Researcher: The target is lysophospholipase L1 from Streptosporangiaceae, possibly a single domain of it: MPESGVIVARPDQASSAPASPAPLPARAPLVMIVGDSFTVGSGPVERWNSYAAKAARELGWQLVTAGAAGTGFVNPGPVNRTFERSFTEELAWRPAPDLLIVSGGHNDRRTRAGRVNRAAKRLLELVHARWPHTRVVVIGPIWMTRAPRWAYRVRDAIAVAADEEEVTFLDPLGERWSRRLVLPDGVHPTPAGHARLARWLVTALGGR

The starting minibinder is: MSEEVLKRFFEKLVNRLSDETLETILEDPPMEAVTEAMHDVVKEVYKEEGEEATLKLYIEGHKVFMKFAKEELEKRRKR

In silico complex, binder last:
């Protein structure tokens, strides 16, 4: 039986894509994302060329970005802010978006899966309480090369939390990626890698 | 927030942009870039007017920004 949290529902929240240069929408979707270096930009890839920004440009989103490099559901990173803190401080005071994306887990290394699960669930509960009608999508950890075993455990913990909270989970670890899409650090995508992630995300959201 | 305050914020914002950026925005407006550029305006509107005014800015702010961007580029081209 397919679980609601792991099946991408494709109800059209926007009209179908136009056949030529898109007309200006009557109201551009307000979309927010909480993420890490893959979201806010890293190395030679600026925020404006991150996969989220590229997807936003393709889909006509008004995109609000929160989070910081090195952060996660549990890992507060150098800025001492987990995703929960980034949500509450940077996003929660704003009006309800049409879509909230939570994208991470890459920086939750060496964290017990139970802690990741509880942190993800708590974040999603706070989102539901603040914005009961907002569509929520969770994107698991991104590894475009061979992922370490701990990343799969973190992925599973996040997926369980998303399922329990009845939100869509997208699983980049379940996709095939080319090693050419990764910078010499073996971790962060090249500009082409961000473009490929953006196309993947647009397809996964059903073009909306 | 009064129309004059919004006008002042958006005029200030577009005055900082290069000709190339204004031309790009006017030809193919990157909604996400406009939204990010509005960050400080959004915070000020929220502080002064609350959530409903902030939502209105997300709905209408793109049009206001584009209007000021067009006016600024036209002004620069007349010099």

Modeller: Every structure and effect on binding here is a computed prediction, not a measurement.

Researcher: What does p.Lys43Arg do? The binder's Lys43, in helix 3, rests against the target's Trp93.

Modeller: It is predicted to diminish binding, so the starting sequence stays as the parent. The model cannot place this design reliably. The charge is conserved, so perhaps arginine's broad guanidinium group fits less well beside the tryptophan.

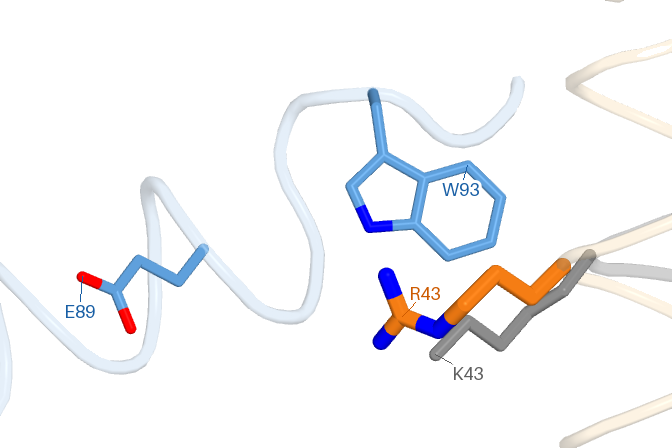
Close-up of p.Lys43Arg near target Glu89 and Trp93, with the old side chain gray, the new one orange and target residues blue. Each close-up shows one of several predicted models, with close polar atoms joined by dashes; only those that persist from model to model count as bonds in the text.

Researcher: And p.Tyr58Ser? This helix 4 tyrosine packs against target Leu30, Val64 and Pro95, and hydrogen-bonds to Arg94 and the backbone at Gln62.

Modeller: Predicted affinity decreases sharply, and no dependable binding arrangement emerges. Serine keeps a hydroxyl but is probably too short to fill the hydrophobic patch or reach the polar partners.

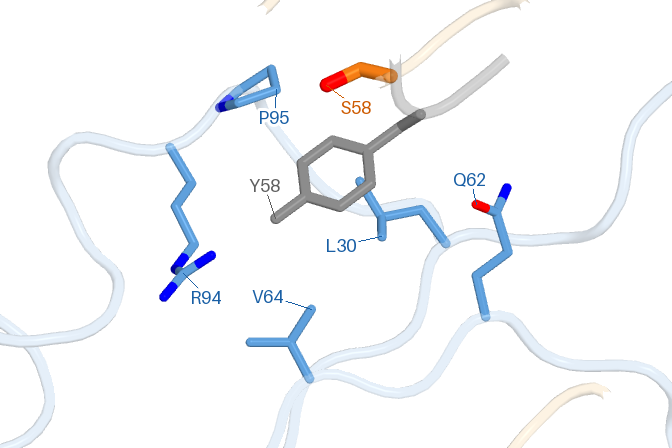
The p.Tyr58Ser variant laid onto the parent's pose, with target Leu30, Gln62, Val64, Arg94 and Pro95.

Researcher: Val34, in binder helix 3, has no consistent contact with the target. How does p.Val34Ile fare?

Modeller: It is strongly favored by the calculation and becomes the parent sequence. Ile34 makes no lasting contact either, but the binder shifts. Its Asp28 gains a salt bridge to target Arg57, and its Pro30 settles against that arginine. Binder Glu32 leaves target Ala53, and binder His39 loses its hydrogen bond to Arg94. The extra carbon may alter the binder's internal packing, presenting the loop before helix 3 better.

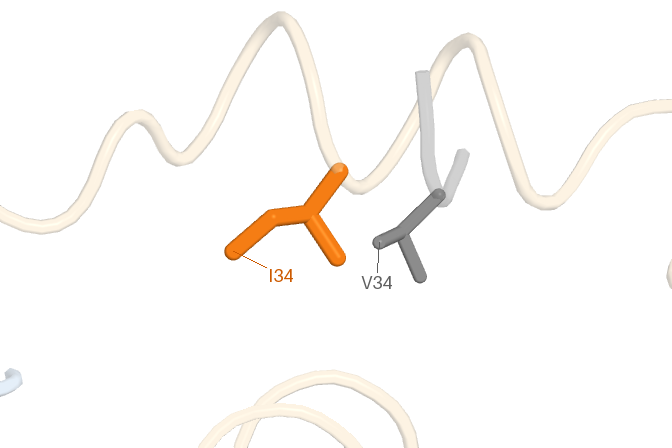
Close-up of p.Val34Ile, with no target residue near enough to draw.

Researcher: What about p.Thr21Phe, in binder helix 2? The threonine has no regular partner on the target.

Modeller: The calculation disfavors it, so the parent keeps only Ile34. Phe21 finds no partner, and the pose moves. Binder Met31 gains packing on target Gln62, but binder Asp28 loses its salt bridge to Arg57 and Thr35 its hydrogen bond to Gln62. The bulky ring presumably acts indirectly.

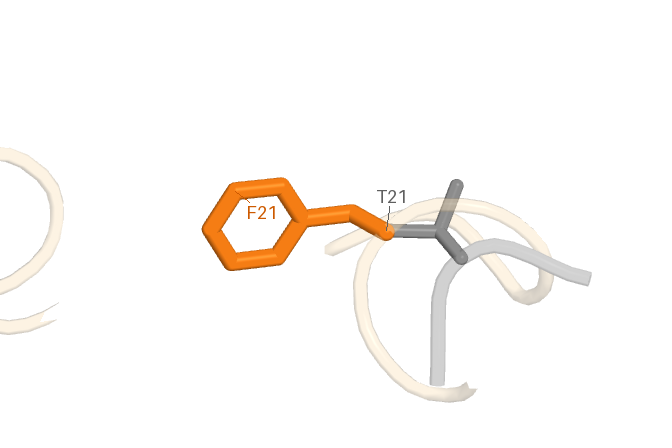
Close-up of p.Thr21Phe, with the old binder laid onto the new pose and no target residue in range.

Researcher: The binder's loop residue Pro30 lies against target Arg57. What happens with p.Pro30Lys?

Modeller: Predicted affinity decreases steeply. Lys30 only grazes Arg57, and the binder shifts. Its Met31 and Ile59 pick up target Gln62 and Arg27, respectively, but its Asp28 loses the salt bridge, while Glu32 loses packing on target Ala56 and a backbone hydrogen bond to Trp61. Lysine likely loosens the loop and puts like charges together.

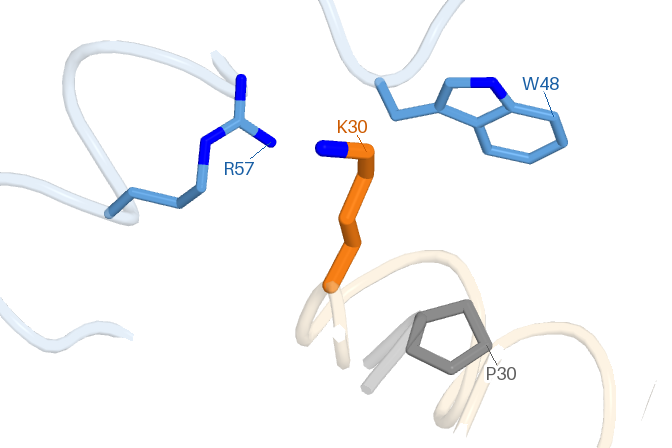
Close-up of p.Pro30Lys near target Trp48 and Arg57, with the old binder laid onto the new pose.

Researcher: And p.Met31Pro? The methionine, early in binder helix 3, touches target Ala28 and Gly60.

Modeller: This is predicted to diminish binding greatly, leaving the docking uncertain. Proline probably cannot match methionine's reach toward those small residues, and it may distort the backbone.

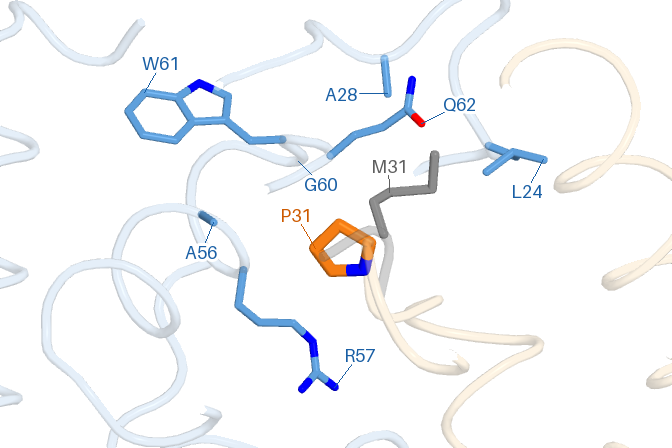
The p.Met31Pro variant laid onto the parent's pose, with target residues including Ala28, Gly60 and Gln62.

Researcher: Tyr46, in binder helix 3, leans on target Trp93. What comes of p.Tyr46Phe?

Modeller: The calculation strongly disfavors it. The pose shifts, although Phe46 still meets Trp93. That suggests the hydroxyl matters, but the contacts do not show why.

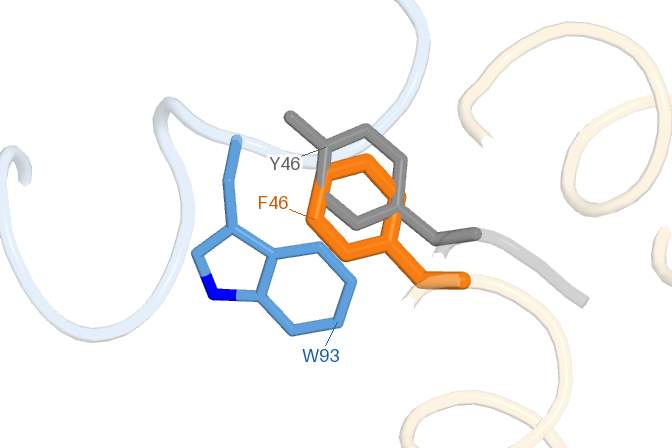
Close-up of p.Tyr46Phe beside target Trp93.

Researcher: Binder Glu36, also in helix 3, forms a salt bridge with target Arg47. How does p.Glu36Val do?

Modeller: Predicted affinity decreases substantially, and the binder's placement becomes unreliable. Valine cannot pair with the arginine, and its branching is less suited to a helix.

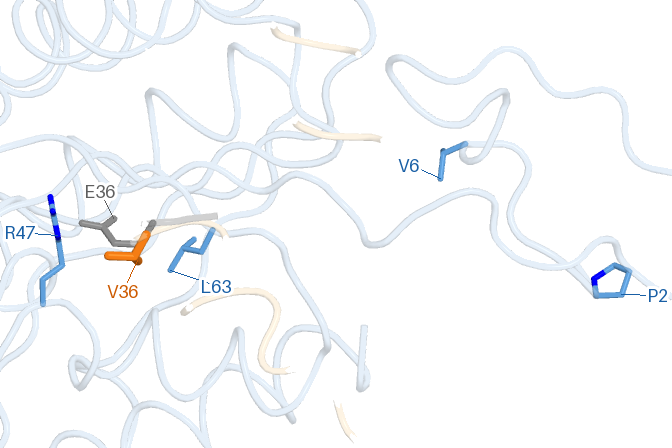
Close-up of p.Glu36Val with target Pro2, Val6, Arg47 and Leu63.

Researcher: What about p.Tyr46Lys, replacing the binder ring that rests on target Trp93?

Modeller: It is heavily disfavored by the calculation, with no trustworthy pose. Lysine can lie along a tryptophan, but taken with the phenylalanine result, this suggests the position wants both ring and hydroxyl.

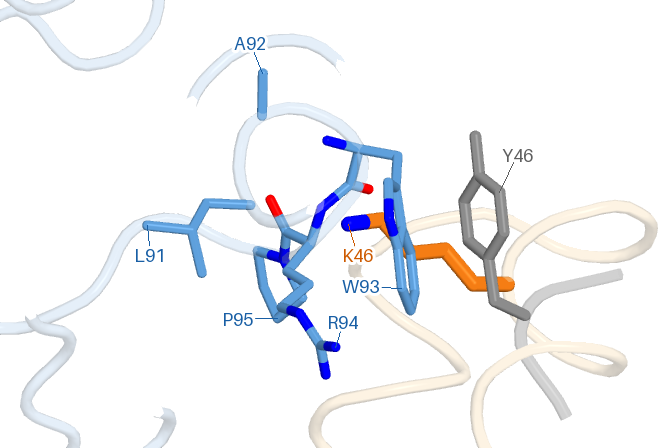
The p.Tyr46Lys variant laid onto the parent's pose, with target Trp93, Arg94 and Pro95 among those drawn.

Researcher: And p.Glu36Arg, which reverses the charge paired with target Arg47?

Modeller: It is predicted to diminish binding severely. The binder docks differently, and its Arg36 has no stable target contact. Repulsion from Arg47 may compound the loss of the salt bridge.

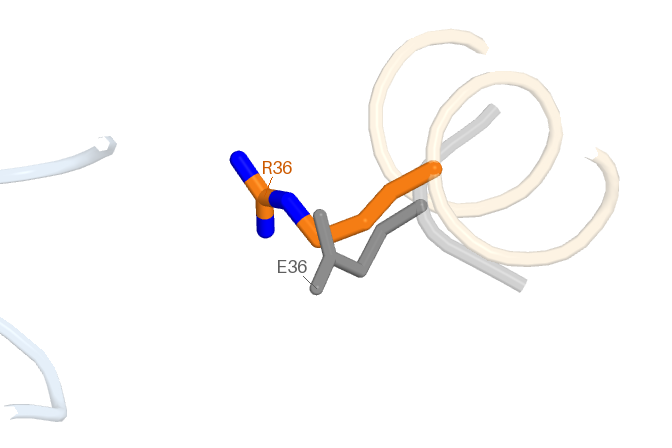
Close-up of p.Glu36Arg, with the old binder laid onto the new pose and no target residue nearby.

Researcher: What does p.Glu36Ala do at that same partner of target Arg47?

Modeller: Predicted affinity again decreases sharply. Ala36 makes no persistent contact, and the binder slides, its Ile59 meeting target Arg27 while its Asp28 parts from Arg57. Alanine suits helices and repels nothing, so the missing carboxylate is the likeliest cause common to all three substitutions.

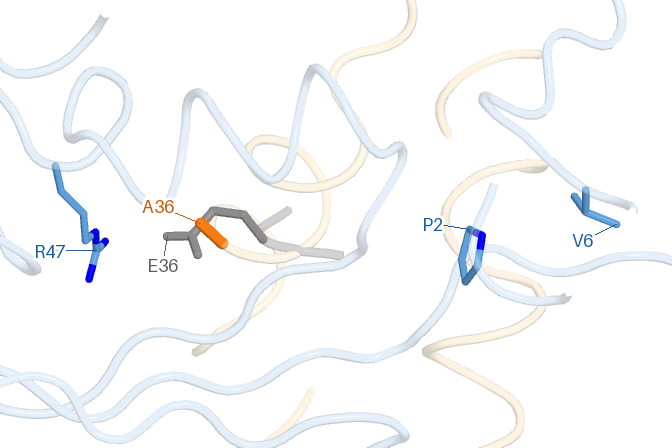
Close-up of p.Glu36Ala with target Pro2, Val6 and Arg47.

Researcher: How about p.Tyr58Met? In the parent sequence, the tyrosine packs against target Leu30, Gln62, Val64 and Pro95 and retains its hydrogen bonds.

Modeller: The calculation strongly disfavors it and finds no convincing pose. Methionine offers hydrophobic bulk and serine a hydroxyl, yet neither substitutes. The site seems to need tyrosine's broad ring and polar tip together.

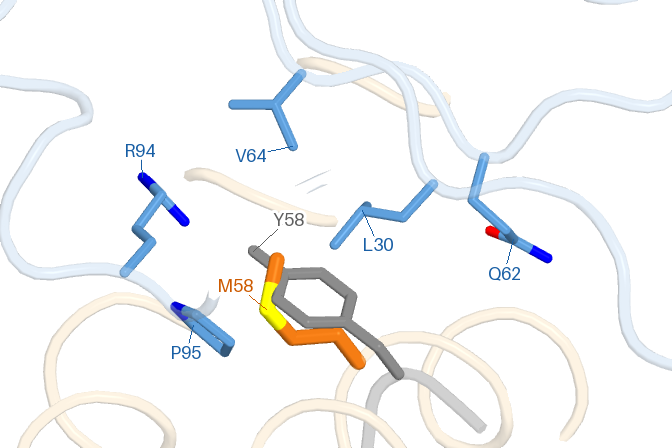
Close-up of p.Tyr58Met with target Leu30, Gln62, Val64, Arg94 and Pro95.

Researcher: Pro29, in the binder's loop, touches target Leu24. What follows from p.Pro29Asp?

Modeller: It is predicted to diminish binding, so the parent still carries only Ile34. Asp29 loses the leucine and the pose shifts. Binder Met31 gains target Trp61 and Gln62, while binder Thr35 loses its hydrogen bond to Gln62. A carboxylate is probably a poor neighbor for leucine, and the loop may lose rigidity.

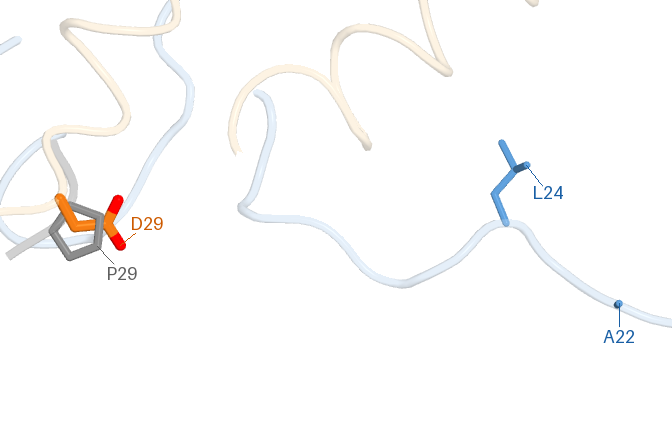
Close-up of p.Pro29Asp with target Ala22 and Leu24.

Researcher: And p.His62Pro? The binder's His62, in helix 4, packs against and hydrogen-bonds to the target's Gln62.

Modeller: That is predicted to boost binding, and it joins Ile34 in the parent sequence. Pro62 only brushes the glutamine, while binder Met31 now packs against it. Removing the histidine may make room for the methionine. Still, that contact also appears in disfavored designs and proline usually strains helices, so the explanation is tentative.

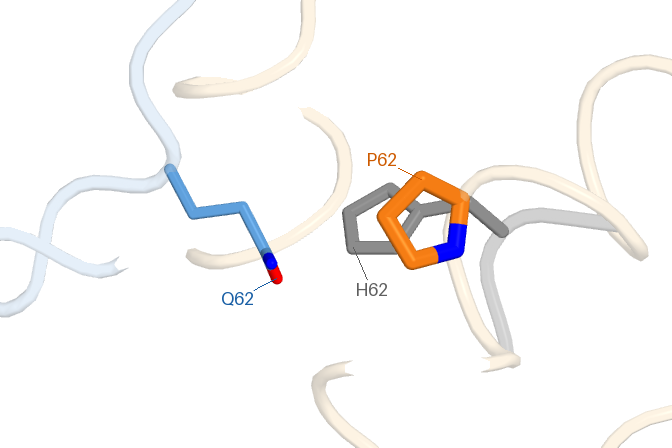
Close-up of p.His62Pro beside target Gln62.

Researcher: What about p.Val42Pro? The valine, in binder helix 3, sits against target Trp93.

Modeller: Predicted affinity is essentially unchanged, and the parent keeps its valine. Pro42 has only glancing contact with target Trp93 and Arg94, suggesting that close packing here contributes little.

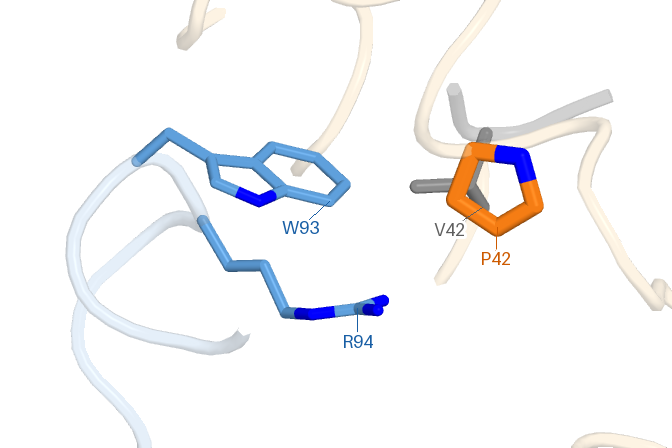
Close-up of p.Val42Pro with target Trp93 and Arg94.

Researcher: Which design is best overall?

Modeller: It is p.Val34Ile + p.His62Pro, which has a confidently modelled interface and is predicted to bind far better than the start: MSEEVLKRFFEKLVNRLSDETLETILEDPPMEAITEAMHDVVKEVYKEEGEEATLKLYIEGPKVFMKFAKEELEKRRKR

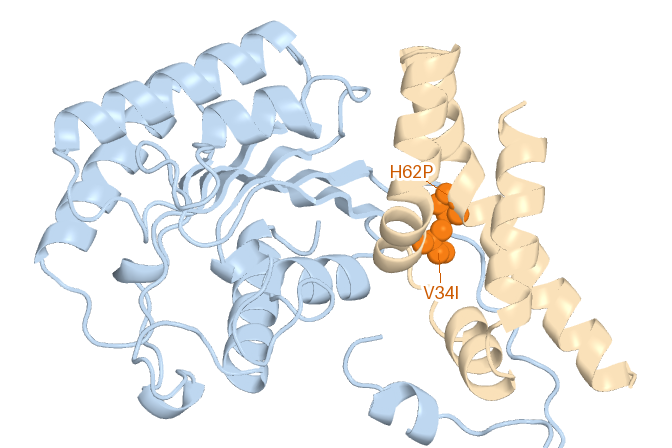
The final complex, with the target pale blue, the binder pale orange and side chains differing from the start as orange spheres.

Researcher: So what does this target want from a binder?

Modeller: The predictions favor acidic partners for its arginines: binder Glu36 for Arg47, Asp28 and Glu32 for Arg57, and Glu51 for Arg130, though only Glu36 is tested by mutation. They favor tyrosine at binder position 58, covering target Leu30, Val64 and Pro95, and at 46, joining Lys43 against target Trp93. The binder's Pro29 and Pro30 appear to shape its loop, with Met31 reaching target Ala28, Gly60 and Gln62, and Thr35 hydrogen-bonding to that glutamine. Isoleucine at 34 and proline at 62 are preferred, seemingly for indirect reasons, while 42 tolerates proline.

The predictions argue against removing the acid at 36, replacing either tyrosine, putting charges in place of the loop prolines, or introducing Phe21, Pro31 or Arg43. Even conservative mutations, and ones away from the interface, can change predicted binding greatly.